# Side-chain swaps in a nanobody against a cyclic nucleotide-binding domain-containing protein

Our target is a cyclic nucleotide-binding domain-containing protein: MDLLEIFSDSEDLVDFPAGSVIITEGQEGDLMYVVMDGEAVISLKEKELATAGPGEIIGEMALINSEIRSATVTARTDCTLAQIDQKSFESLLRYVPDFSMHVMNVLANRLQTAYDLIE

Our starting nanobody, numbered sequentially along its chain: EVQLVESGGRLVRTGGSLRLSCAASGFTDGINPMGWFRQAPGKEREVVAAILRKNNAKWHADFVKGRFTISRDNAKNTVYLQMNSLKPEDTAVYYCAALAFDPSRGGRYYDYWGQGTQVTVSS

Predicted complex (target, then binder):
């Protein structure tokens, strides 16, 4: 799955300077993102859970089970992100083979990391 | 109502080129994600290419990568499939599909389909 290729000509790119907050836990959200360049950190209650680099997704949970951001995402470096709204997410699920398995693998890996943090 | 009309399918020789068009009408929720599918005799329908709504993101199946290009003219609400370096294996009926949200039908996304256009690639 090559999300960098899919979004290479995207018109919906946004930039976040290093240190800025992309997603705040507990807030409502209606977008997910693909990291096109840079590195972002995924955290909850100030504990780092994961990072996301080029080609990786962030914020997908708000589109799956709707509305509330489950984690904070912060730009570790300057980041350029592609934006994905609900209709685009649905089209990826239906028209791009393997996208649904890609999202499920991302969720499974992040869940395993969360398990590893529990004593 | 919602209609998708494909055109441009015809007989061409191996190595030739075609451009398929899909004109969309009757959608009320703006520019829609659209895709091209194909079905060869005795085979299941398979996705060829897709274009997303706002971000102009495009996906192409590996078996057409470098040969086919999906594009869209938003002013005409029309999606294209430019087909180059055609092979006999590309012979199929090509279908256009579009995704739209229908709140009156349980608030779900629905696929709408054209009737298809035949592409035949001769040796």

Every structure and binding effect here is computed rather than measured.

## 1. W59F and Y109D

Binder Trp59 rests on target Ile6, Val96 and Pro97, while binder Tyr109 meets target Gln86, Lys87, Glu90 and Arg94. Is W59F with Y109D an improvement or a regression?

A predicted improvement, and our new running best. Phe59 keeps the same nonpolar partners, and Asp109 forms a salt bridge with target Lys87, though near the like-charged Glu90. Either swap could be responsible.

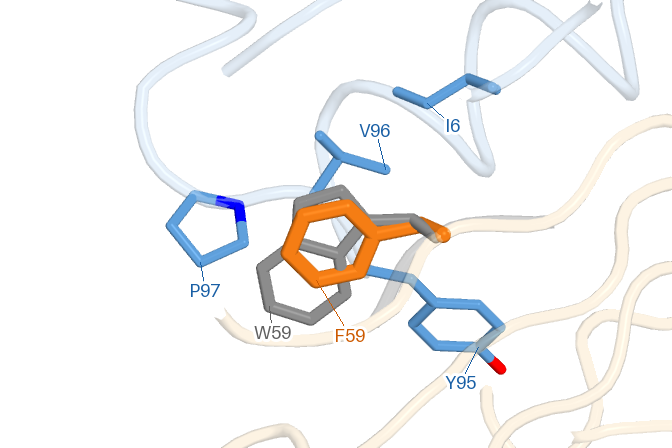
W59F beside target Ile6, Val96 and Pro97, with the old side chain gray, the new orange and target residues blue. In every panel, a dashed line is a polar contact in that particular model; the text goes by what most predictions agree on, which may be fewer bonds.

## 2. N55S and D109Y

Binder Asn55 now has no steady partner, and Asp109 pairs with target Lys87. What do N55S and D109Y do to complex formation?

It is predicted to be about unchanged, so the running best stays. Ser55 makes a backbone hydrogen bond with target Glu11, and Tyr109 leans on target Lys87, perhaps offsetting the lost salt bridge.

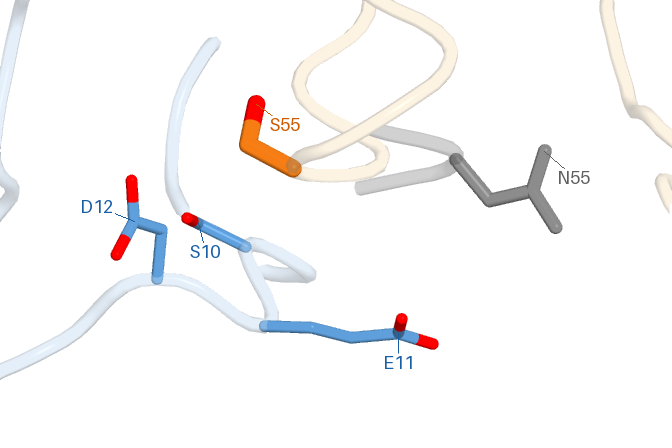
N55S near target Ser10, Glu11 and Asp12, with the old binder overlaid on the new pose.

## 3. D109E and D111E

Binder Asp109 pairs with target Lys87, and Asp111 bonds with target Arg94 and Tyr95. What's the verdict on D109E with D111E?

Unfavourable, with weaker predicted binding. Glu109 keeps its salt bridge, but Glu111 retains only the hydrogen bond to target Tyr95, and binder Asp29 and Arg53 lose their bridges. Charge is conserved, so extra length is the likely problem.

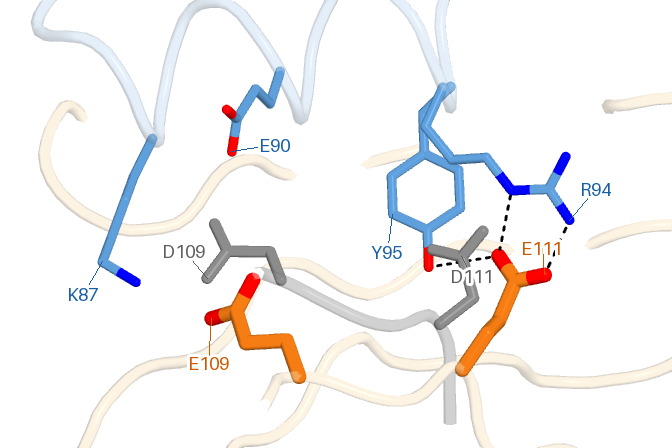
D109E and D111E among target Lys87, Glu90, Arg94 and Tyr95.

## 4. G35D and D109G

Binder Gly35 grazes target Tyr95, while Asp109 holds target Lys87. Would you say G35D with D109G makes a better or a worse binder?

A far worse one, by prediction. Asp35 presses against target Tyr95, and Gly109 gives up the salt bridge. Burying a carboxylate and loosening a loop could both be costly.

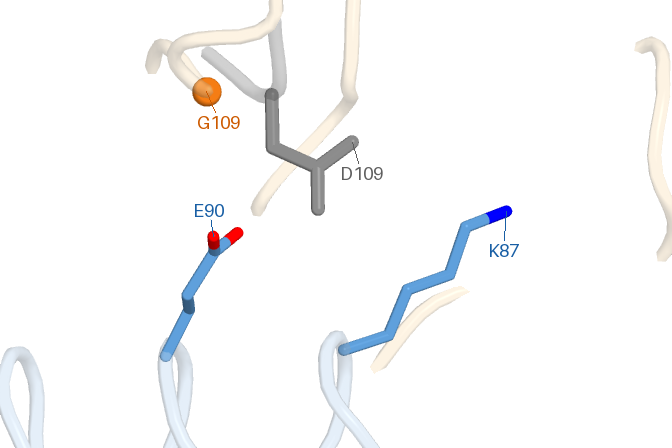
D109G beside target Lys87 and Glu90.

## 5. L52F, A57T, F59W and D109Y

Binder Leu52 touches target Ser91 and Leu92; binder Ala57, Phe59 and Asp109 meet target Phe7, the Ile6 patch and Lys87, respectively. Do L52F, A57T, F59W and D109Y improve on the running best or fall behind?

They fall far behind in predicted binding. The new residues keep their main partners, so contacts explain little. Three enlargements in CDR2 may crowd it.

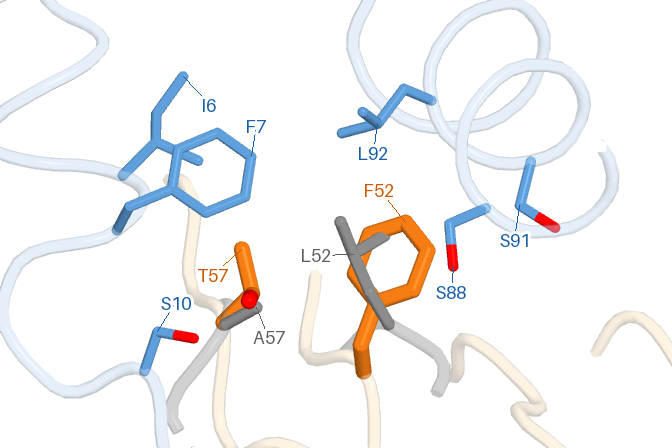
L52F and A57T against target Ile6, Phe7, Ser91 and Leu92.

## 6. P33N, A50K, R53Y and N56V

Binder Pro33 meets target Lys87 and Ser91, Ala50 sits on target Tyr95, Arg53 pairs with target Asp85, and Asn56 brushes target Asp9 and Glu11. How does complex formation fare with P33N, A50K, R53Y and N56V?

It is predicted to be strongly disfavoured, and no reliable pose emerges. A long, charged lysine in alanine's place is one suspect among four.

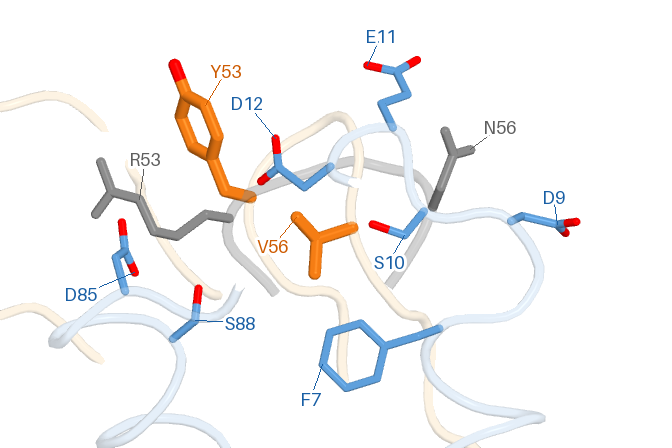
N56V and R53Y near target Asp9, Glu11 and Asp85, overlaid on the earlier design's pose.

## 7. R53T and N56E

Binder Arg53 pairs with target Asp85 and lies against target Lys87, while Asn56 skims target Asp9 and Glu11. What's your verdict on R53T with N56E?

Favourable: predicted binding improves, and this becomes the running best. Neither new residue makes much contact, but binder Asn32 and Asn55 gain hydrogen bonds to target Lys87 and Asp12, respectively. Removing a positive charge beside that lysine may help.

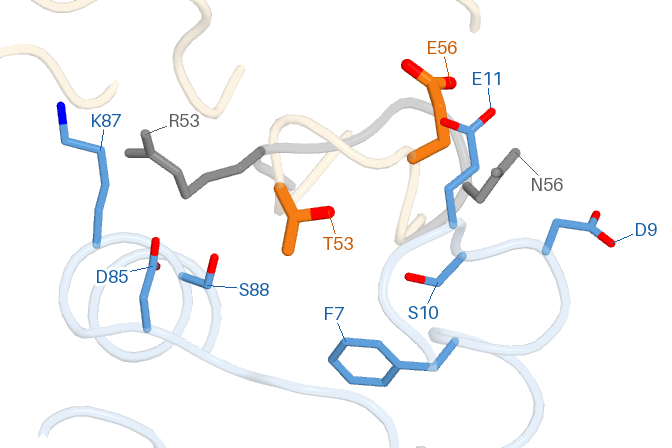
R53T and N56E near target Glu11, Asp85, Lys87 and Ser88.

## 8. A50Y and T53W

Binder Ala50 rests on target Tyr95, and Thr53 just reaches target Phe7 and Ser88. Do A50Y and T53W give a better or a worse binder?

A much worse one, as modelled. Tyr50 meets target Ser91 and Tyr95, and Trp53 meets target Asp85, but binder Leu52 loses its hold on target Tyr95. The large rings may displace their neighbours.

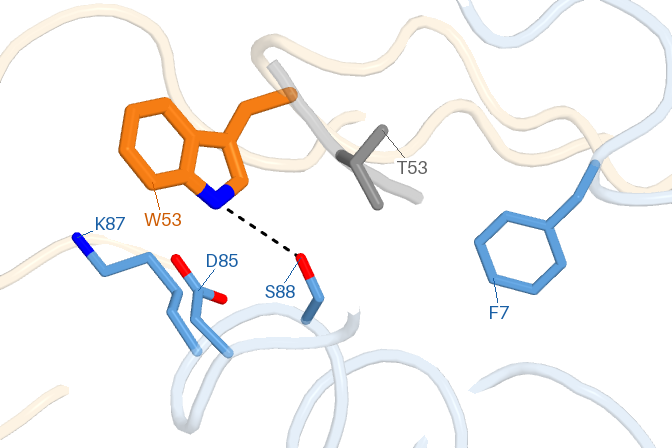
T53W among target Phe7, Asp85, Lys87 and Ser88.

## 9. M34R, A50W, A98Y and D111W

Binder Met34 and Ala98 graze target Tyr95, Ala50 sits against it, and Asp111 pairs with target Arg94. Are M34R, A50W, A98Y and D111W an improvement or a regression?

A large predicted regression, with no trustworthy pose. So much bulk plausibly leaves the target's tyrosine no room.

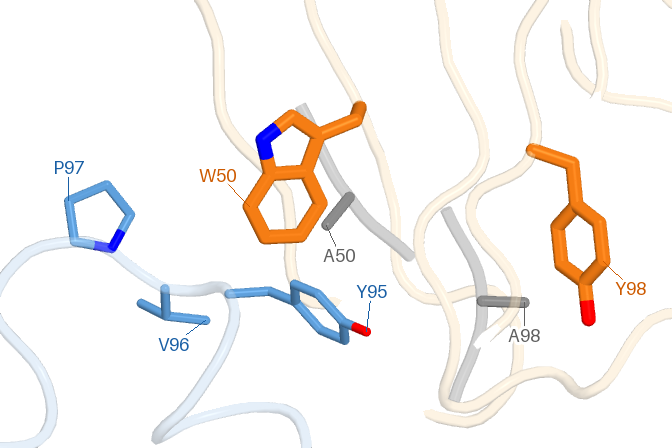
A50W and A98Y around target Tyr95, Val96 and Pro97.

## 10. T53W and N55Y

Binder Thr53 brushes target Phe7 and Ser88, while Asn55 hydrogen-bonds with target Glu11 and Asp12. What do you expect of complex formation after T53W and N55Y?

It is predicted to be heavily disfavoured. Both rings make only glancing contact, and position 55 loses its hydrogen bonds, probably with little in return.

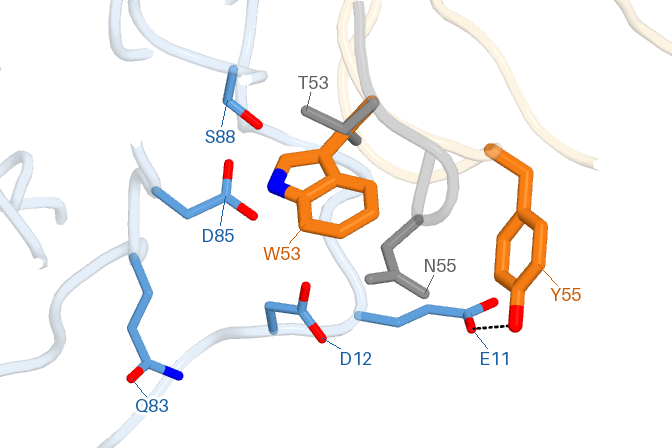
N55Y and T53W near target Glu11, Asp12 and Asp85, with the old binder overlaid on the new pose.

## 11. L52F and N55S

Binder Leu52 nestles among target Ser91, Leu92, Tyr95 and Val96, and Asn55 holds target Glu11 and Asp12. What's the verdict on L52F with N55S?

Unfavourable: computed binding weakens. Phe52 also reaches target Ile6 but drops a backbone hydrogen bond to target Ser91, and Ser55 drops the bond to target Asp12. Those losses may outweigh the added packing.

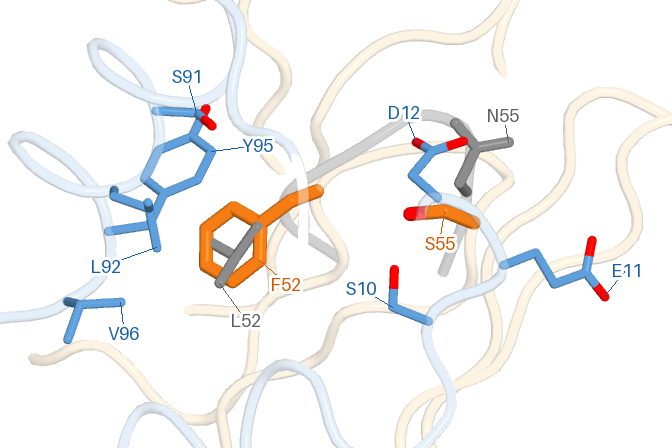
L52F and N55S with target Glu11, Asp12, Ser91 and Leu92.

## 12. M34Y and N55Y

Binder Met34 hardly reaches target Tyr95, while Asn55 bonds with target Glu11 and Asp12. Can you judge whether M34Y with N55Y binds better or worse?

Worse, by prediction. Tyr34 adds little, and Tyr55 keeps its backbone bond but not the one to target Asp12. Binder Asp29 also loses its salt bridge to target Lys87, which may contribute.

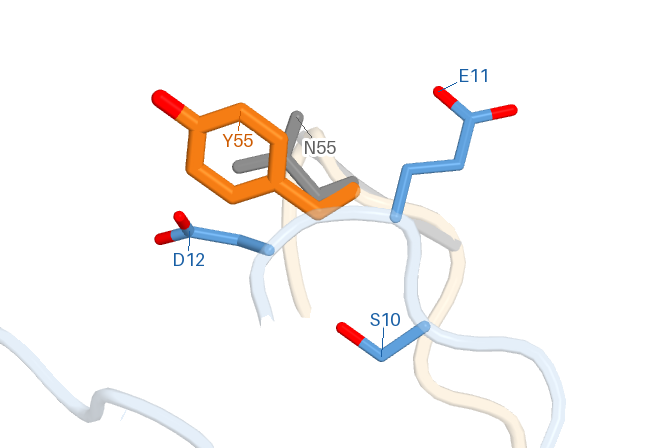
N55Y beside target Ser10, Glu11 and Asp12.

## 13. F59V, F101R, D109T and D111G

Binder Phe59 covers target Ile6, Val96 and Pro97, Phe101 grazes target Lys87, and Asp109 and Asp111 pair with target Lys87 and Arg94. Are F59V, F101R, D109T and D111G a step forward or back?

A long step back in predicted binding. Val59 misses target Pro97, both aspartate bridges vanish, and Arg101 hardly engages. The losses probably add up.

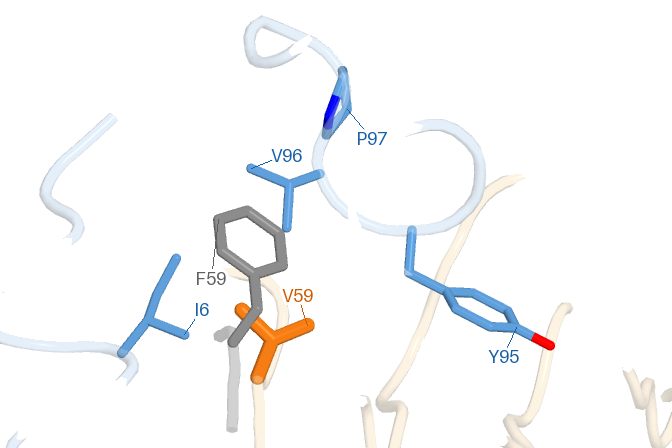
F59V facing target Ile6, Val96 and Pro97.

## 14. A57V and D109N

Binder Ala57 touches target Ile6 and Phe7, and Asp109 pairs with target Lys87. How do A57V and D109N affect complex formation?

They are predicted to leave it much the same, and neither is kept. Val57 adds contact with target Ser10, while Asn109 trades the salt bridge for a hydrogen bond to target Glu90. That bridge appears dispensable.

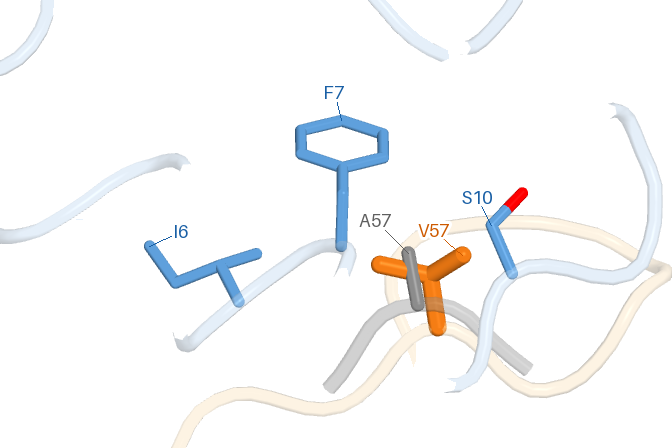
A57V against target Ile6, Phe7 and Ser10.

## 15. L52K and L99R

Binder Leu52 contacts target Ser91, Leu92, Tyr95 and Val96, and Leu99 lies along target Glu90, Ser91 and Arg94. Your verdict on L52K with L99R?

Very unfavourable, with far weaker predicted binding and no dependable pose. Charged groups probably pay dearly to shed water where these leucines sit.

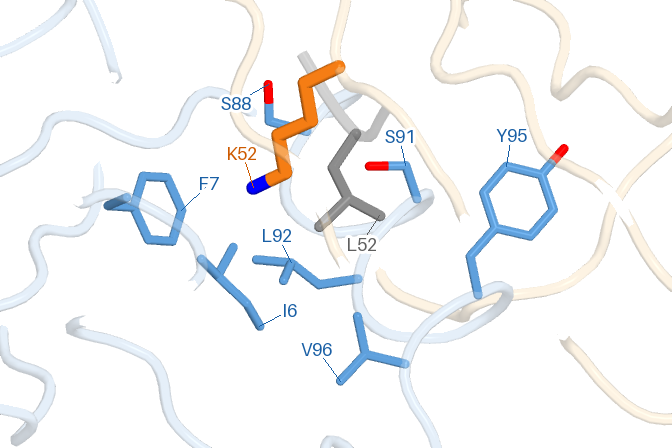
L52K near target Ser91, Leu92 and Tyr95, overlaid on the earlier design's pose.

## 16. F59W and L99D

Binder Phe59 covers target Ile6, Val96 and Pro97, and Leu99 lines the target helix around Ser91. Do F59W and L99D make a better or a worse binder?

A far worse one, as computed. Trp59 loses target Pro97, and Asp99 scarcely reaches target Arg94. A short carboxylate seems a poor substitute for leucine's packing, though tryptophan may share the blame.

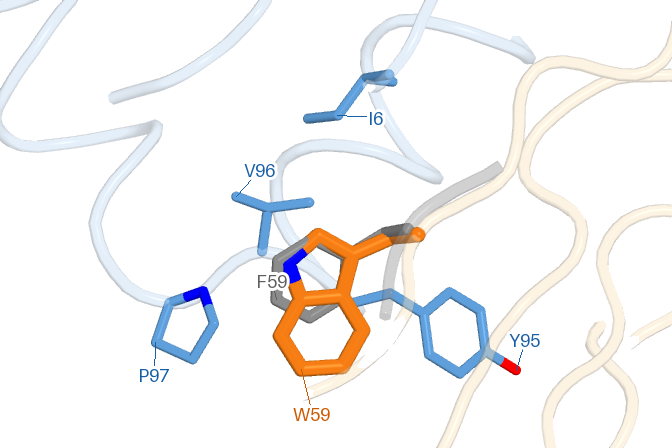
F59W beside target Ile6, Val96 and Pro97.

## 17. P33I, N55S, E56N and D109Y

Binder Pro33 touches target Lys87 and Ser91, Asn55 holds target Glu11 and Asp12, Glu56 lacks a steady partner, and Asp109 pairs with target Lys87. Are P33I, N55S, E56N and D109Y an improvement or a regression?

A predicted improvement, and the new running best. Ile33 lies against target Ser91 and Tyr95, Ser55 and Asn56 meet target Glu11, and Tyr109 leans on target Lys87. Binder Lys54 gains a salt bridge with target Asp85. N55S with D109Y is neutral in variant 2, which hints at Ile33 or Asn56, although the background differs.

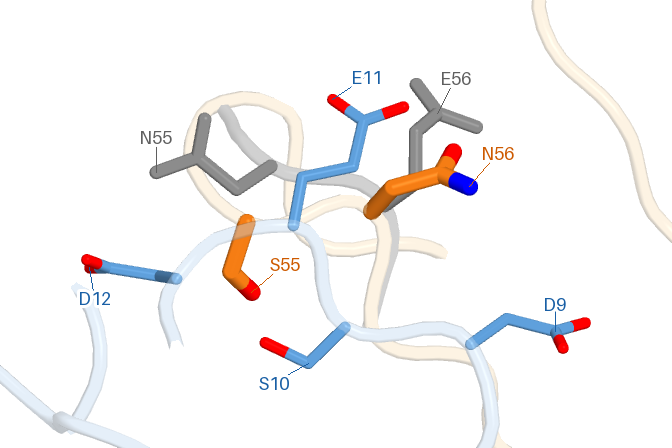
N55S and E56N along target Asp9, Ser10, Glu11 and Asp12.

## 18. I33L and A50Y

Binder Ile33 and Ala50 both touch target Tyr95, and Ile33 also meets target Ser91. What happens to complex formation with I33L and A50Y?

It is predicted to be strongly disfavoured. Both positions keep their partners, but binder Ala97 and Ala98 lose contacts with target Tyr95. Crowding by the new ring is plausible, though untested alone.

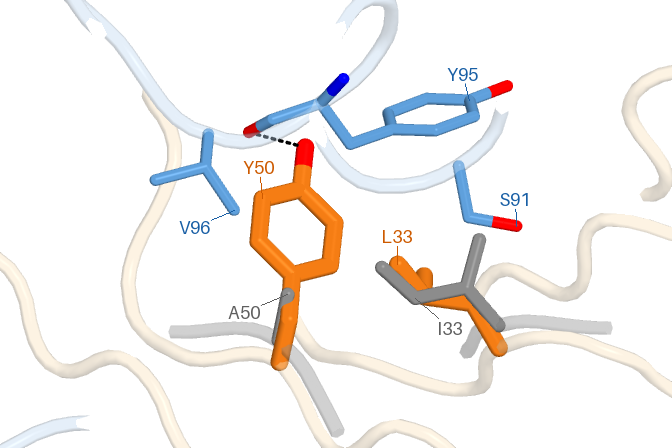
I33L and A50Y around target Ser91, Tyr95 and Val96.

## What this target wants

Variant 17 is the overall best, predicted to bind far better than the start, from which it differs by P33I, R53T, N55S and W59F: EVQLVESGGRLVRTGGSLRLSCAASGFTDGINIMGWFRQAPGKEREVVAAILTKSNAKFHADFVKGRFTISRDNAKNTVYLQMNSLKPEDTAVYYCAALAFDPSRGGRYYDYWGQGTQVTVSS

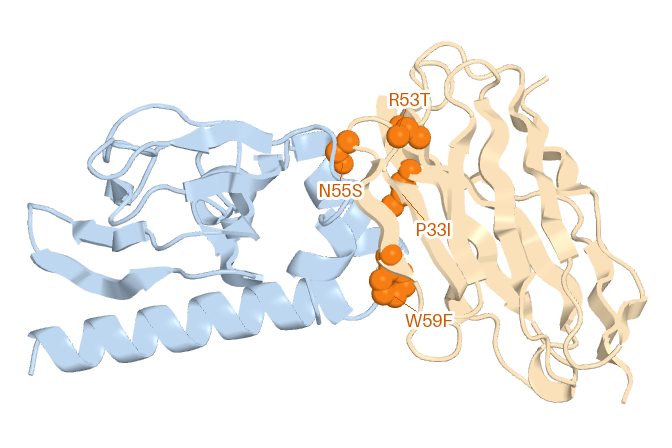
The final complex, with the target pale blue, the binder pale orange and side chains that differ from the start as orange spheres.

The predictions favour a snug nonpolar surface around target Ser91, Leu92 and Tyr95, supplied by binder Ile33, Phe37, a small Ala50, Leu52 and Leu99. Alongside, binder Phe59 covers target Ile6, Val96 and Pro97.

Among polar contacts, they favour binder Asp111 against target Arg94, a modest threonine at binder position 53, and serine or asparagine at 55, whose backbone pairs with target Glu11. Binder position 109 is more forgiving, accepting tyrosine, aspartate or asparagine.

Because every variant combines swaps, each preference is an inference. Still, the predictions argue against bulk at binder position 50, charge at 52 or 99, phenylalanine at 52, aromatic rings at 53 or 55, and replacing Asp111.